# Fitting a nanobody to a helical face of prephenate dehydrogenase

A protein surface that mixes greasy and charged side chains poses a double problem. A binder must cover the nonpolar parts closely, yet avoid stripping water from polar groups that it cannot pair. This site on a gammaproteobacterial prephenate dehydrogenase was such a surface, and the binder was a nanobody (VHH). All structures and outcomes here were predicted computationally, and none was tested by experiment.

Target sequence: MNDTQRQTVLAHLRDSLKAAYQQALDADTRLDALASENLAQFESVLKTGSGFTVEAVRFKPYVEELGQDLVALEASEAFAADLEPLARKLALLLQTLARFKATA

Starting nanobody: QVQLVESGGGVVQPGRSLRLSCAASGFTFGSLEMGWYRQAPGKQRELVASILTGRDLTAYADSVKGRFTISRDNSKNTMYLQMNSLKPEDTAVYYCAKRDPENWSPDFDYWGQGTQVTVSS

Backbone model:
Amino acid sequence: MNDTQRQTVLAHLRDSLKAAYQQALDADTRLDALASENLAQFESVLKTGSGFTVEAVRFKPYVEELGQDLVALEASEAFAADLEPLARKLALLLQTLARFKATA
Amino acid sequence: QVQLVESGGGVVQPGRSLRLSCAASGFTFGSLEMGWYRQAPGKQRELVASILTGRDLTAYADSVKGRFTISRDNSKNTMYLQMNSLKPEDTAVYYCAKRDPENWSPDFDYWGQGTQVTVSS
């Protein structure tokens, strides 16, 4: 992958992560409201085996891990190998956020 | 010891701008999350804007999107909230807040003392 292709991929990942952060803030705001009213109990928002190191009852921690992954990818000497798991985790998080928004 | 000190509040007319500053000490801006909250009299505290470390990812409450911008200057260890097109509904005490790494409880761990913003004719 040449440098122009690499920078294009990084730009798209940054945009996707920015969108994920906003969606996570919106979702976590809803979860906070539900918790403050004792209306729900929560399990981790992503199941075990998701590829994430963090396990949390809110969405923002997962965006934080992806942010750290993106910083590591920018400095990576194995770009394609490190891109694949990041992209898979980001896709899963975005799908989960979309489902949460549709059903909450 | 973590300290957060807000400044830049005041009384302004609708449609004008203010820039709030949050001077931070006792940590580096490698923190997990920082944000601005506000509380109007008789109302619950609400999130206004937040920034996630690493890539300076930003997010905003619906009521301020397009009008407010959160930012950081790492060299000055200071976070900002640029508030444009102010409305009377923006009248509140504004607080900056910080969350410790790996503490993802609903409440932020550290808060400033607050700065008053009043938007009135």

Numbering runs sequentially along each chain and does not follow an antibody scheme. The target's helices presented the aromatic Y21 and the nonpolar L17, L25 and V71 among charged residues such as R14, D26, K60 and E64, with a loop from V54 to R58 alongside. The starting nanobody laid its second binding loop, CDR2, across target Y21, while CDR1 and CDR3 met the region around target K60 and E64.

A script chose the swaps. Each mutant was made from the incumbent, the best design up to that point, and compared with it.

## R55I

The R55I swap in CDR2 was predicted to strengthen binding, and the mutant became the incumbent. Arginine had rested against target V71, whereas isoleucine made a backbone hydrogen bond to target R14. Elsewhere, binder W104 lost its packing on target K60 and E64, and binder E33 came near the like-charged E64. Removing a positive charge near R14 may have let the loop settle, although a backbone bond says little about a need for isoleucine itself.

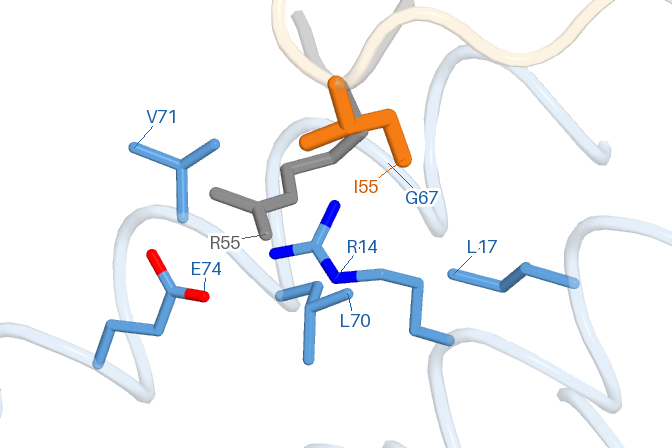
R55I near target R14, L17 and V71, with the old side chain in gray, the new one in orange and target residues in blue. Here and below, any dashes link polar atoms that lie close in one sampled model; the text follows the consensus of the predictions, so the two can differ.

## A59N

With A59N, also in CDR2, the mutant scored far below the incumbent. Alanine had nestled against target Y21, Q22 and L25, and asparagine kept only Y21 and L25. Binder L47 also left L25, and the backbone of binder Y60 lost its hydrogen bond to Q22. New contacts from binder S31 and I55 did not compensate. A larger side chain probably levered this edge of the nanobody off the helix.

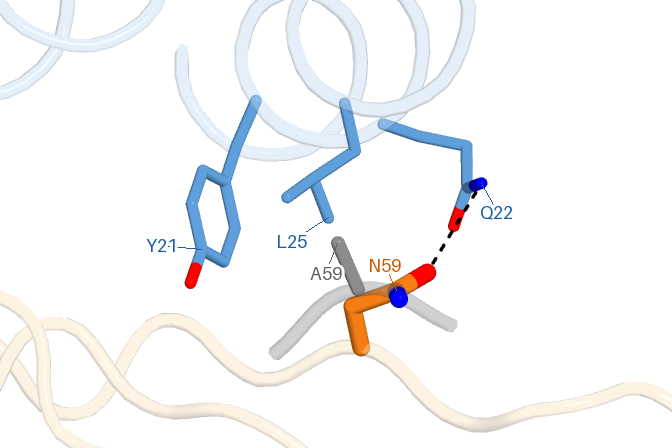
A59N beside target Y21, Q22 and L25.

## T58I

T58I was predicted to be highly damaging. This CDR2 residue only grazed target Y21 and Q22, both before and after, so the contacts did not explain the result. The threonine hydroxyl may have mattered to the nanobody's own structure.

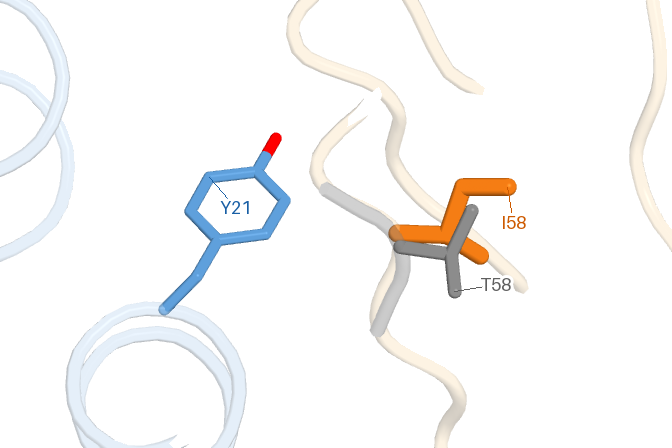
T58I shown with target Y21.

## W104F

In CDR3, W104F was predicted to be tolerated, scoring about level with the incumbent, which stayed in place. Phenylalanine lay against target V54 and P61 just as tryptophan had. The larger ring system and its NH group apparently added little.

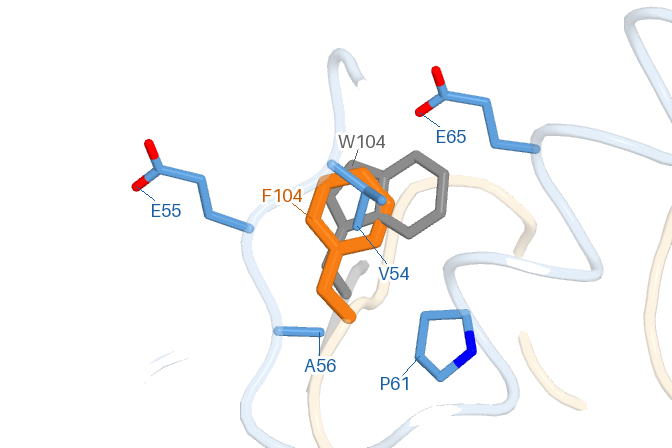
W104F with target V54, A56 and P61.

## S50Y

The S50Y mutant was expected to be a much weaker binder. Serine, at the start of CDR2, had formed a hydrogen bond with target Y21, and with tyrosine the nanobody could not be placed reliably. Both residues carry a hydroxyl, but tyrosine holds it beyond a bulky ring, for which there was probably no room.

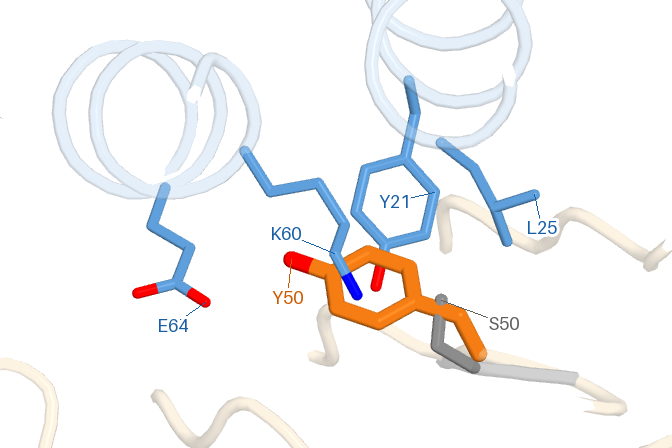
S50Y laid onto the earlier design's pose, near target Y21, L25 and K60.

## A59W

A59W underperformed badly in silico. Where alanine had fitted against target Y21, Q22 and L25, tryptophan left the complex without a dependable arrangement. Since a polar amide and a large aromatic both fared poorly here, size was the likeliest constraint.

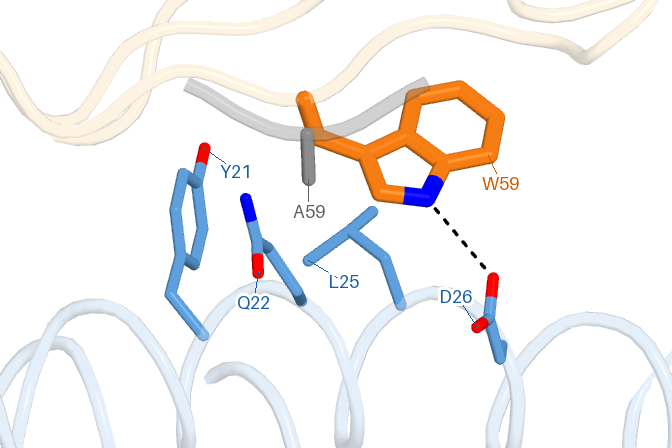
A59W among target Y21, Q22, L25 and D26.

## L57N

The CDR2 swap L57N was predicted to weaken binding sharply. Leucine had spanned target L17, K18 and Y21, and the mutant had no well-defined binding position. A leucine, an aromatic ring and the hydrocarbon stem of a lysine can form a greasy patch, which a short polar amide would cover poorly.

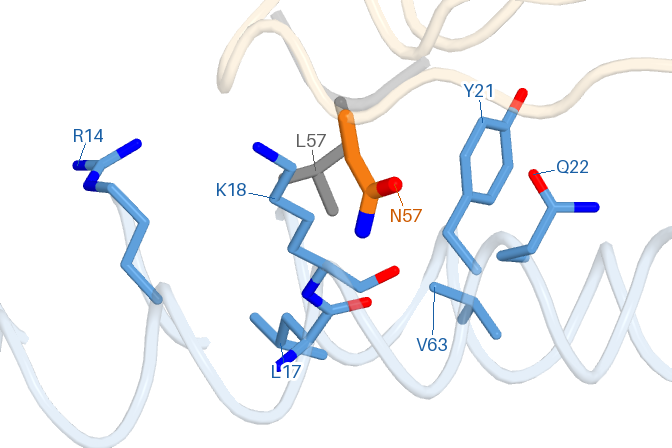
L57N superimposed on the earlier design's pose, with target L17, K18 and Y21.

## S50M

S50M scored far below the incumbent. The serine hydrogen bond to target Y21 disappeared, and the nanobody adopted a different pose, with methionine against target N38. That contact is best read as a sign of displacement. Like tyrosine, even a flexible long side chain seemed too much for this position.

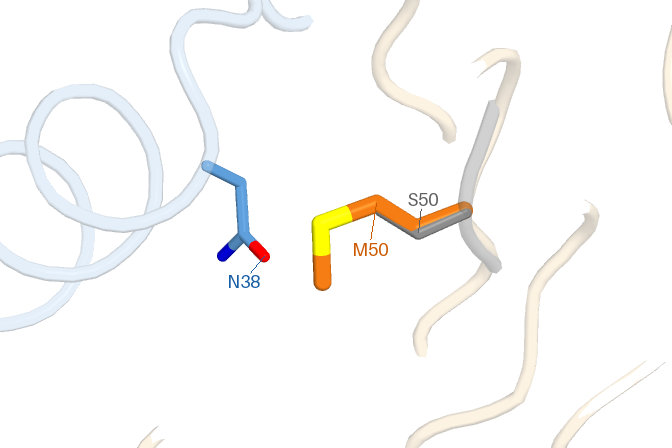
S50M near target N38, with the old binder laid onto the new pose.

## L52N

A weaker binder was expected from L52N in CDR2. Leucine had touched target Y21 and E64, while asparagine retained only Y21, and added packing from binder S50 onto that ring did not make up the difference. Leucine's nonpolar branches probably bridged the ring and the glutamate's carbon stem better than an amide could.

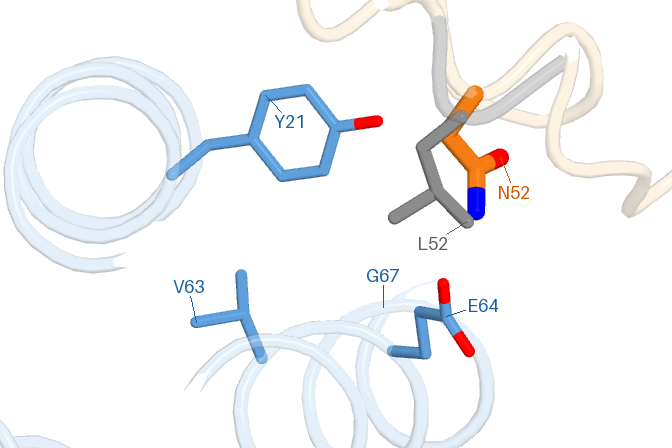
L52N with target Y21, V63 and E64.

## L57Y

The L57Y mutant underperformed by a wide margin in silico. Leucine's fit against target L17, K18 and Y21 gave way to a complex too uncertain to interpret. Taken with L57N, this suggested that the patch needed nonpolar character in a side chain of moderate size.

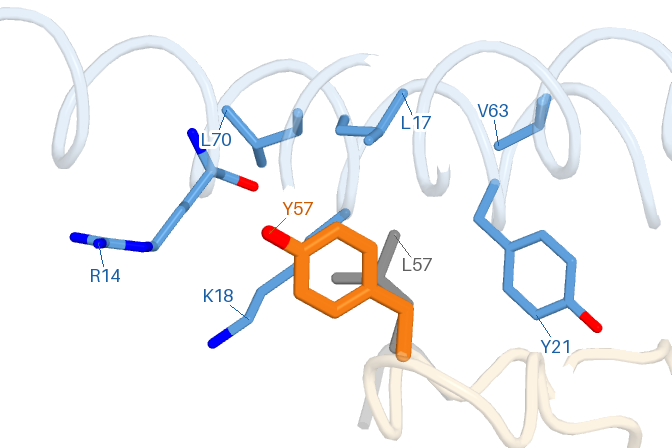
L57Y facing target R14, L17, K18 and Y21.

## E33A

In CDR1, E33A was predicted to be severely damaging. Glutamate had formed a salt bridge with target K60 and a hydrogen bond with target Y21, while packing against both. Alanine can make neither polar interaction, and no convincing complex emerged. The glutamate probably helped fix the nanobody's orientation.

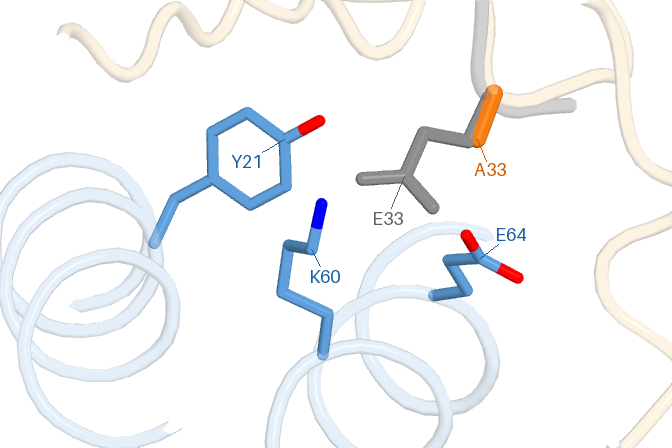
E33A placed on the earlier design's pose, beside target Y21, K60 and E64.

## R99Y

The CDR3 swap R99Y scored below the incumbent. Arginine had sat near the positive target K60 but also formed a salt bridge with target E64. Tyrosine found no consistent partner on the target. Losing the attraction apparently cost more than relieving the repulsion gained.

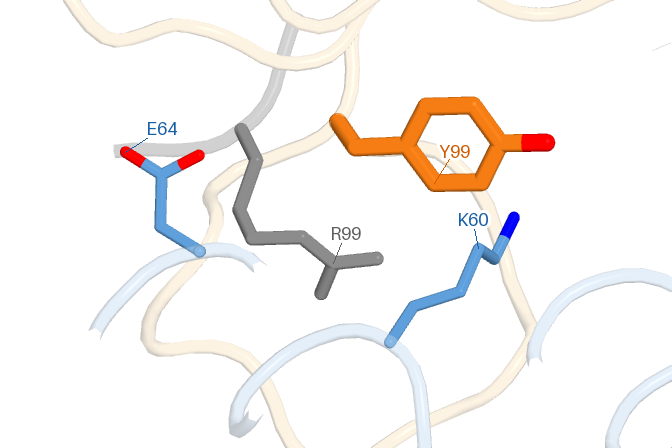
R99Y near target K60 and E64.

## E33Q

E33Q was predicted to weaken binding greatly. Glutamine has nearly the shape of glutamate and can still form hydrogen bonds, yet this mutant, like E33A, had no trustworthy placement. Together the two swaps pointed to the negative charge, and its pairing with target K60, as the feature that mattered.

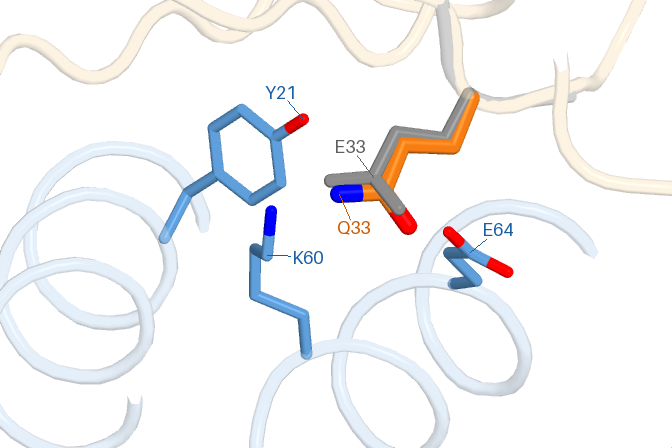
E33Q overlaid on the earlier design's pose, with target Y21, K60 and E64.

## L57I

L57I performed about as well as the incumbent in silico and was not carried forward. Isoleucine preserved the packing on target L17, K18 and Y21 and also reached R14, to no evident benefit. Unlike asparagine and tyrosine, it matches leucine in size and greasiness, which probably explained the tolerance.

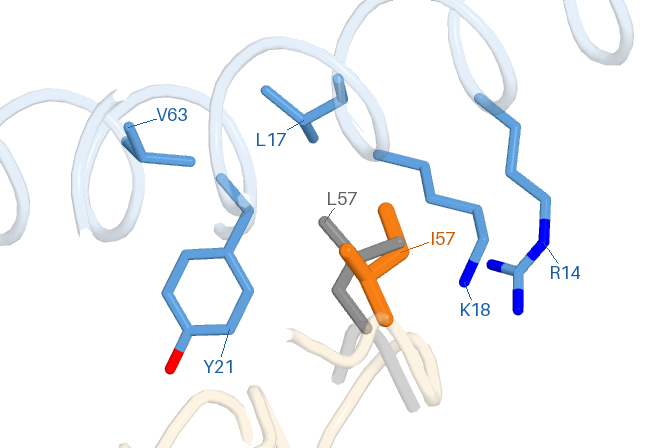
L57I alongside target R14, L17, K18 and Y21.

## W104T

The W104T mutant outperformed the incumbent in silico and replaced it, now carrying R55I/W104T. Tryptophan had leaned on target V54 and P61, whereas threonine sat against A56 in the target's loop. Since phenylalanine had made little difference, a compact side chain may have suited this loop better than either aromatic. Whether the hydroxyl contributed remained unclear.

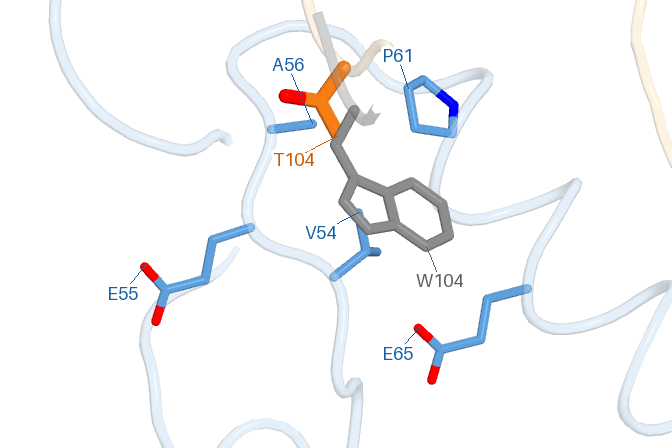
W104T next to target V54, E55, A56 and P61.

## I51V

The predicted effect of I51V in CDR2 was roughly neutral, so the incumbent kept its isoleucine. That residue had only brushed target Y21, while valine made a backbone hydrogen bond to it. Main-chain atoms are available to either residue, so the bond may have reflected just a small shift of the loop.

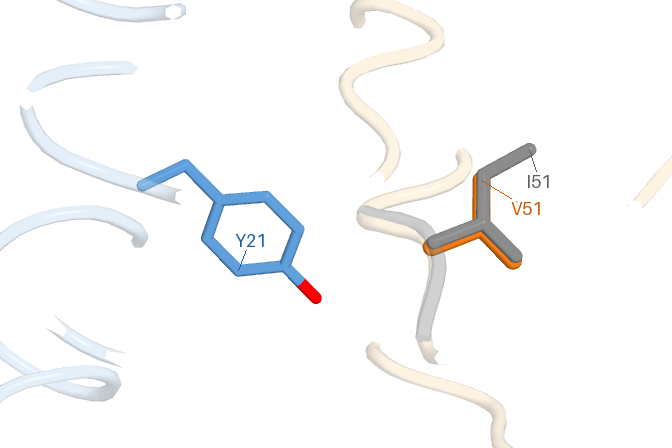
I51V shown with target Y21.

## S31M

S31M in CDR1 was predicted to be strongly advantageous, and S31M/R55I/W104T became the incumbent. Serine had scarcely reached target Q68, but methionine lay across G67 and Q68. Glycine leaves an open spot on a helix, which a long, flexible nonpolar side chain could plausibly cover.

Contacts with target Y21 also shifted: binder S50 gained packing, binder L52 gained a backbone hydrogen bond, and binder E33 lost its hydrogen bond. E33 was also no longer close to the negative target E64. Part of the gain may have come from this wider adjustment.

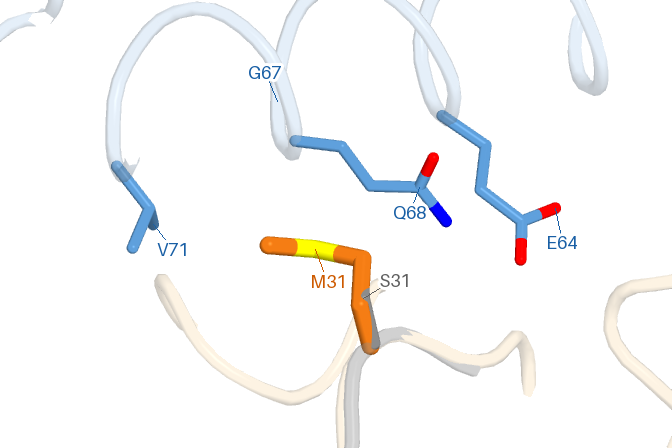
S31M with target E64, G67, Q68 and V71.

## R99Y, revisited

Made again on the current incumbent, R99Y scored far below it. Here arginine only skirted target K60, P61 and E64, and tyrosine only P61, so direct contacts explained little. However, binder T104 lost the packing it had in this incumbent on target V54 and A56. Arginine may have helped position CDR3, a role that would not require a salt bridge.

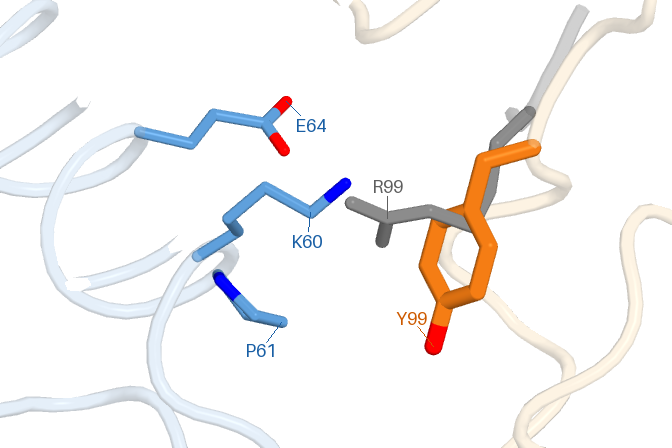
R99Y beside target K60, P61 and E64.

## L52D

The L52D mutant was expected to be a far weaker binder. Aspartate kept the backbone hydrogen bond and packing with target Y21, but replaced leucine's packing on target E64 with a nearby negative charge. Binder E33 came close to E64 again too. Both aspartate and asparagine lost the E64 packing, and repulsion plausibly added to the cost here, although the two were tested on different incumbents.

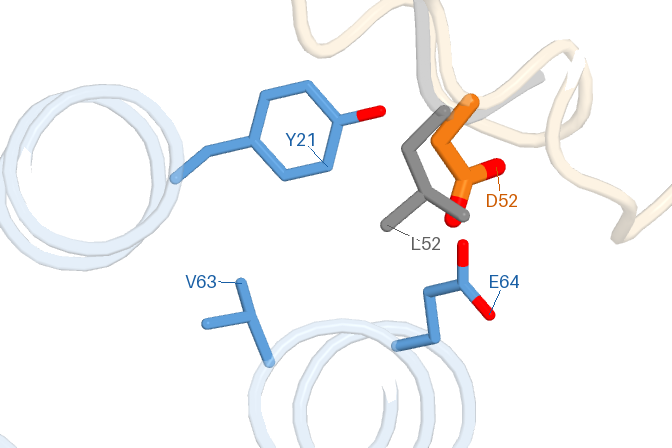
L52D near target Y21, V63 and E64.

## S31M/R55I/W104T

The best design overall carried S31M/R55I/W104T. It scored far above the starting nanobody, and its interface was predicted with confidence.

Final nanobody: QVQLVESGGGVVQPGRSLRLSCAASGFTFGMLEMGWYRQAPGKQRELVASILTGIDLTAYADSVKGRFTISRDNSKNTMYLQMNSLKPEDTAVYYCAKRDPENTSPDFDYWGQGTQVTVSS

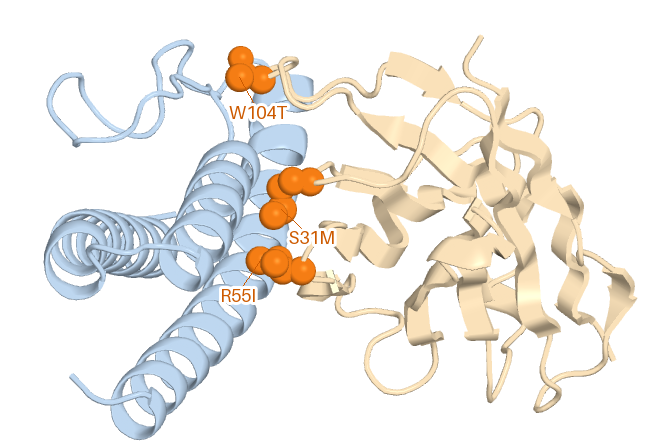
The whole final complex, with the target in pale blue, the binder in pale orange and the side chains changed by S31M/R55I/W104T as orange spheres.

## What this target wants from a binder

The predictions favored a close fit around target Y21, supplied by CDR2. Binder positions 50 and 59 did best with small residues, serine for its hydrogen bond and alanine for tight packing. Positions 52 and 57 preferred medium-sized aliphatic side chains: leucine at 52, and leucine or isoleucine at 57.

Around that core, the predictions favored a negative glutamate at binder position 33 to pair with target K60, and methionine at 31 to cover target G67 and Q68. They preferred isoleucine to arginine at binder position 55, and threonine to an aromatic at 104, against the target's loop. Binder T58 and R99 were worth keeping despite their faint contacts. In the final model, binder L47, Y60, K65 and P106 also engaged target L25, Q22, D26 and R58 respectively, but no swap tested their importance.

The changes to avoid, by these predictions, were added bulk at binder positions 50 and 59, a polar or aromatic residue at 57, loss of the charge at 33, and a polar residue at 52, especially an acidic one facing target E64.